# Mutations in a minibinder against ZapA

A phenylalanine on a helix of the cell division protein ZapA, from Synergistales, lies where a patch of strands meets a long, leucine-rich helical surface. The starting design, a 63-residue minibinder with two helices, surrounds it with four side chains.

Target sequence: MIKVGMDEDKRTVELNLGGRHYNIKTSLDDETTRRVVEILQEAFSQTSNRLGQEERFLLTSLHLAYNMVFLERRLQDALKDTEG

Starting design: MSEEERRRVIKLLRRAARAQVKILKRLIKKVGDPEVKKALKSQKELVVDVTDFVISVLRQMRS

The binder's second helix covers this residue, target F57, and the nearby strands, while its first helix follows the target from L58 to E83. None of these binders has been made or assayed, so all structures and binding effects are predictions. Each candidate is compared with the parent sequence, the best design up to that point. Residues belong to the binder unless assigned to the target.

1. R26K/D49N changes an arginine on the first helix that touches target L79 and forms a salt bridge with target E83, and an aspartate on the second that touches target L28. The candidate ranks about the same, and the parent sequence stays. Both new residues keep the packing, but the salt bridge disappears.

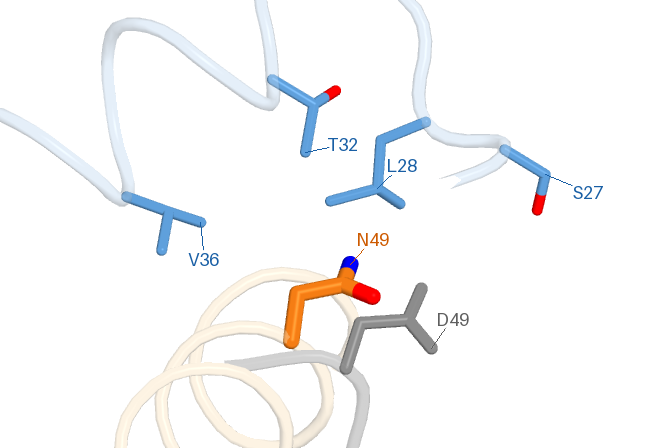
D49N beside target L28 and T32, with the old side chain gray, the new one orange and target residues blue. Only one of the repeated predictions is pictured each time, with dashes for its possible hydrogen bonds; the description keeps to bonds found in a majority of the models.

2. Q43H/S56E alters two residues of the second helix, one grazing target L71 and the other resting on target I24. The predicted effect is neutral, and neither mutation is kept. H43 packs against target L71 and E56 stays on target I24, so the closer contact brings no evident benefit in this pairing.

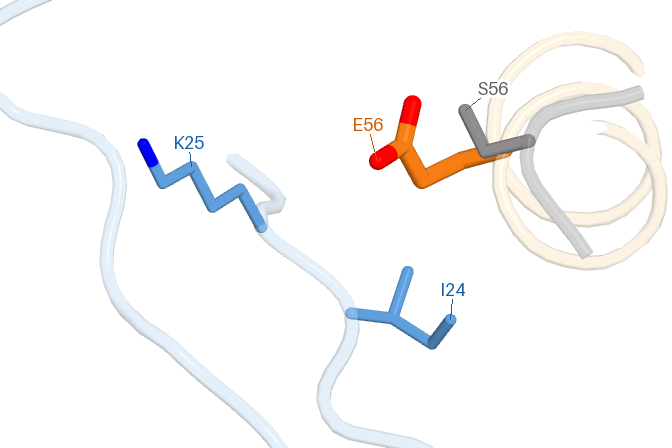
S56E with target I24 and K25.

3. R26K alone replaces the arginine that reaches target L79 and E83. By the model, binding is about as likely as before, and the arginine stays. Lysine still lies against target L79 without the salt bridge, suggesting that this charge pair contributes little.

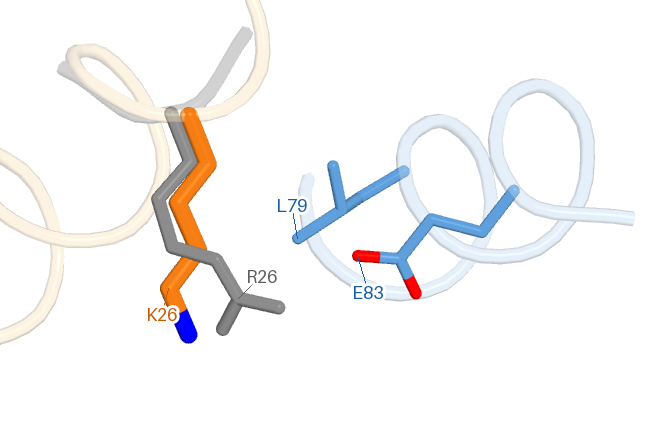
R26K with target L79 and E83.

4. A19E replaces a first-helix alanine that only brushes target E72. The ranking is essentially unchanged, and the mutation is dropped. The glutamate puts a like charge near target E72, perhaps tolerated because solvent screens the repulsion.

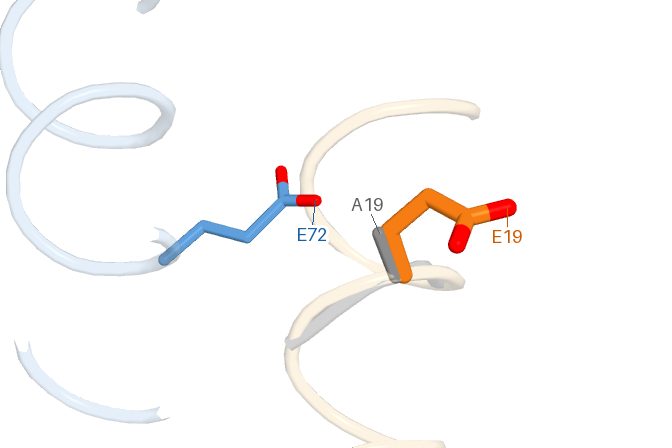
A19E beside target E72.

5. V54T exchanges a methyl for a hydroxyl on the second helix, where valine contacts target L40 and F57. The predicted effect is positive, and this candidate becomes the parent sequence. Threonine keeps target F57 and trades target L40 for S61. Its hydroxyl plausibly suits the neighbouring serine while preserving valine's shape. Elsewhere, Q20 gains a hydrogen bond to the backbone of target M68, and V47 meets the same methionine.

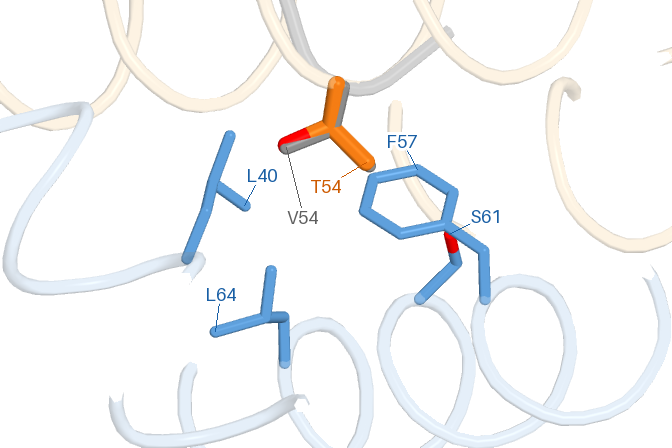
V54T among target L40, F57, S61 and L64.

6. A19G removes the methyl group that lightly touches target E72. The result is a better predicted binder, and the mutation is carried forward. Glycine makes equally little contact, so local interactions do not explain the gain. A subtle adjustment of the helix is possible.

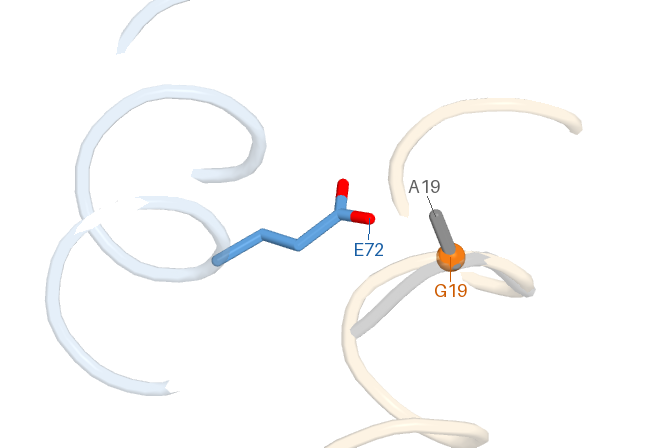
A19G beside target E72.

7. T54I puts a larger, nonpolar residue in place of the threonine against target F57 and S61. The candidate ranks far worse and is discarded. Isoleucine contacts target L40 and F57, while the Q20 hydrogen bond and the contacts of Q43 with target L71 and V47 with target M68 vanish. The extra bulk may disturb how both helices sit.

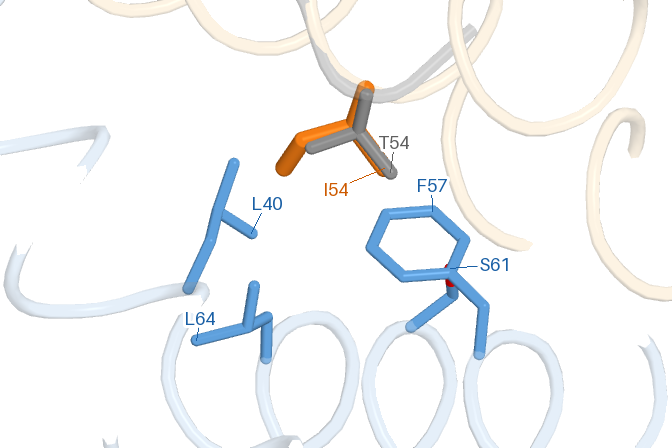
T54I among target L40, F57, S61 and L64.

8. L27Y changes a first-helix leucine lying on target L75 and L79. The model makes this candidate less likely to bind, so leucine stays. Tyrosine adds target A78, but Q20 loses target L75 and V47 loses target M68. Accommodating the ring probably costs packing elsewhere.

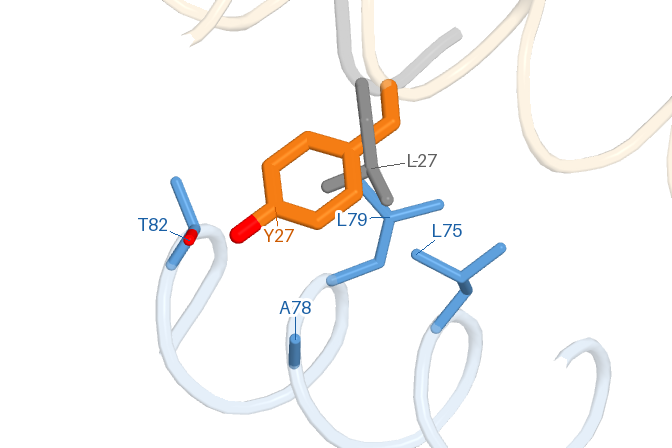
L27Y with target L75, A78, L79 and T82.

9. Q60H replaces a glutamine near the end of the second helix that touches target Y22 and hydrogen-bonds to the backbone of target N23. The candidate ranks better and becomes the parent sequence. Histidine contacts both target Y22 and I24, suggesting that a flat ring covers this strand more effectively.

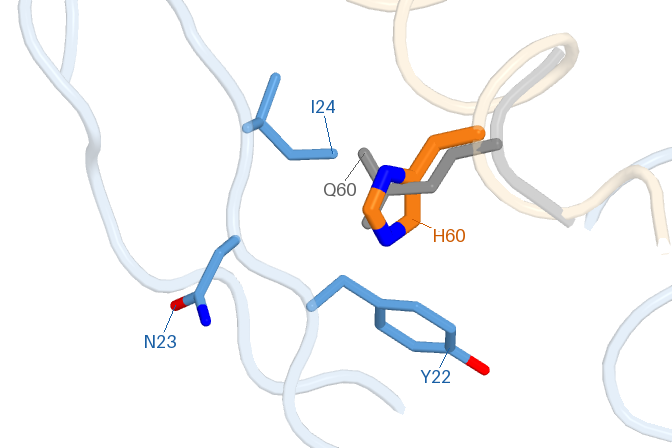
Q60H with target Y22, N23 and I24.

10. I23V/R62A shortens a first-helix isoleucine touching target E72, L75 and Q76, and a second-helix arginine that scarcely reaches target E54. The predicted effect is positive, and both mutations are retained. V23 keeps target E72 and L75, A62 has no stable contact, and Q43 regains target L71. Less bulk may let the binder settle better, but neither mutation can be credited separately.

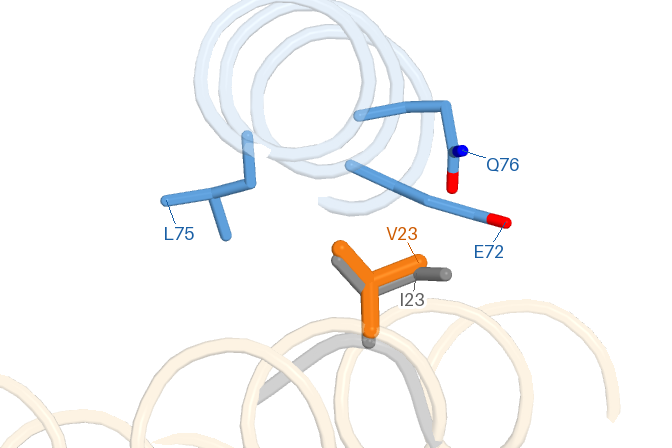
I23V with target E72, L75 and Q76.

11. R26K recurs in the updated parent sequence, where arginine still meets target L79 and E83. Predicted binding is about level, and the mutation is not adopted. Lysine again forfeits the salt bridge while holding target L79, which supports the inference that this pairing is dispensable.

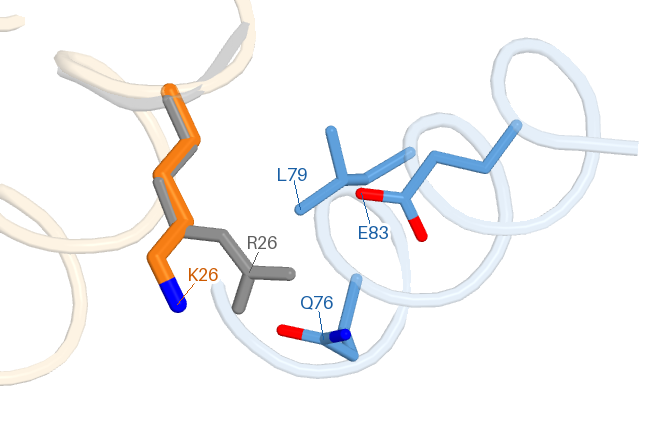
R26K with target Q76, L79 and E83.

12. H60Y replaces the histidine that lies on target Y22 and I24 and, in this parent sequence, hydrogen-bonds to the backbone of target N23. The two rank about equally, so histidine remains. Tyrosine packs along all three residues without the hydrogen bond, consistent with ring packing being the useful feature here.

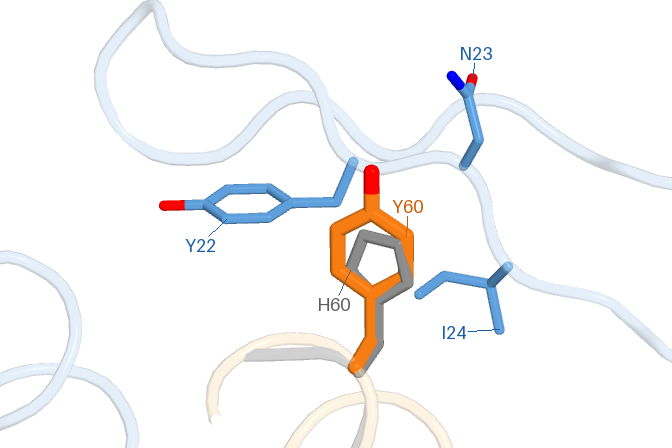
H60Y with target Y22, N23 and I24.

13. Q20H changes the first-helix glutamine that hydrogen-bonds to the backbone of target M68 and touches target L71, E72 and L75. This is a poorer predicted binder and is set aside. Histidine preserves the bond and the target L71 contact but loses the other two, and L24 also leaves target L75. The rigid ring seems to fit this helical surface less well than flexible glutamine.

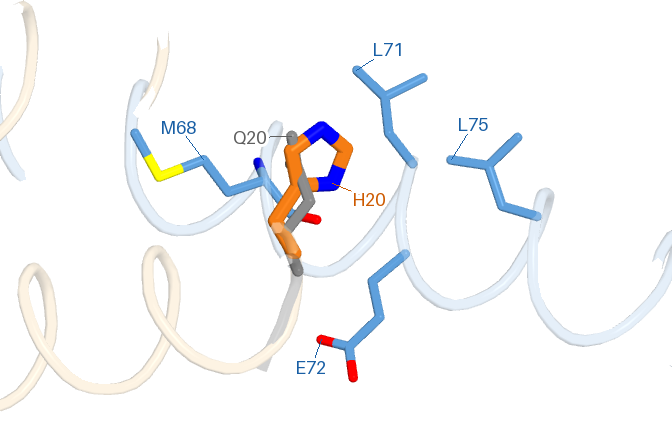
Q20H among target M68, L71, E72 and L75.

14. T54K introduces a long, charged side chain where threonine meets target F57 and S61. The candidate is far less likely to bind, by the model, and is rejected. No reliable bound arrangement emerges, so its contacts cannot be described. Lysine is probably too large, and too costly to bury, in this mostly hydrophobic spot.

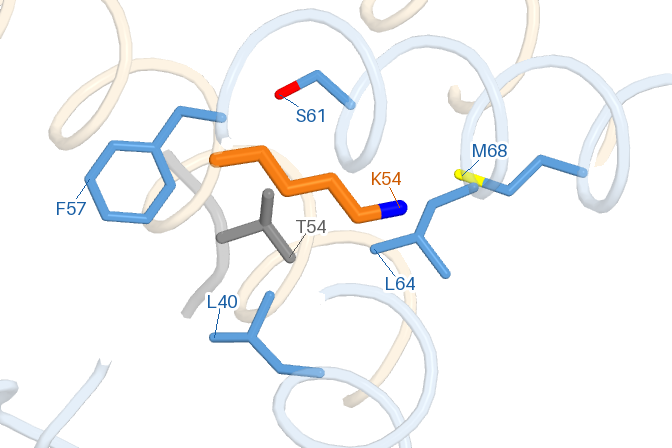
T54K with target L40, F57, S61, L64 and M68.

15. A17M lengthens a first-helix alanine in marginal contact with target M68. The predicted effect is negligible, and alanine stays. Methionine makes no closer contact, so the added length apparently finds nothing to fill.

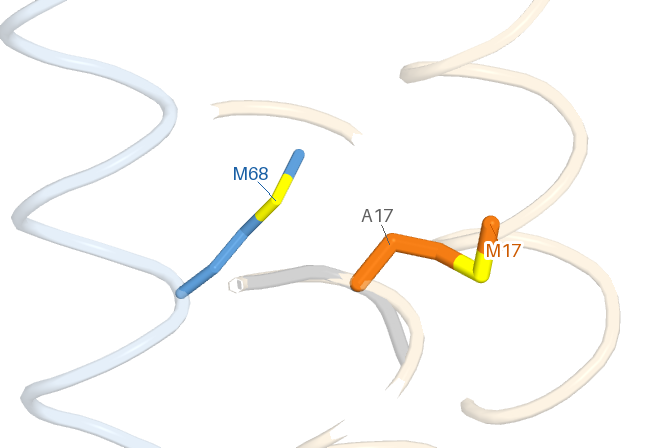
A17M beside target M68.

16. T54V restores the starting residue in place of the threonine against target F57 and S61. The predicted effect is negative, and threonine is retained. Valine returns to target L40 and F57 and gives up target S61. Since the two residues are similar in size, the reversal points to the hydroxyl as the useful difference.

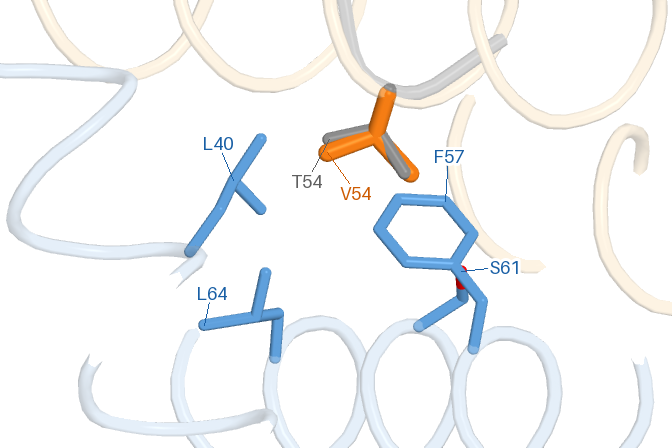
T54V among target L40, F57, S61 and L64.

The best design overall is candidate 10, which carries A19G/I23V/V54T/Q60H/R62A. It ranks far better than the starting design, and its interface is predicted with confidence.

Final design: MSEEERRRVIKLLRRAARGQVKVLKRLIKKVGDPEVKKALKSQKELVVDVTDFTISVLRHMAS

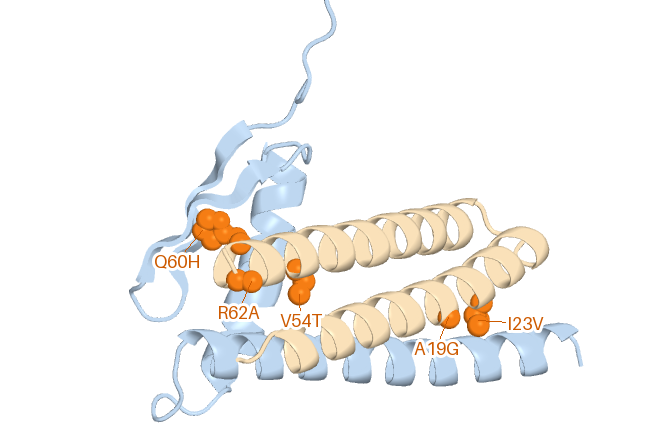
The whole final complex, with the target pale blue, the binder pale orange and side chains that differ from the start as orange spheres.

Against this target, the predictions favor a largely hydrophobic interface with a few well-placed polar residues. On the second helix, F53 spans a broad patch that includes target I24, V36 and L40, while T54, V57, L58 and M61 surround target F57. On the first, V9, L13, A16, V23, L24 and L27 follow the long target helix. Most of these positions were never varied, so their roles are inferred from contacts alone.

Among the varied positions, the model prefers a small, hydroxyl-bearing threonine at 54 beside target S61, a glutamine at 20 that both hydrogen-bonds and packs, and a histidine or tyrosine ring at 60 against the target strand. It also favors glycine at 19, and valine at 23 together with alanine at 62. The salt bridge from position 26 and extra length at 17 appear to matter little. The mutations to avoid are tyrosine at 27, histidine at 20, valine at 54 and, above all, a larger or charged residue at 54.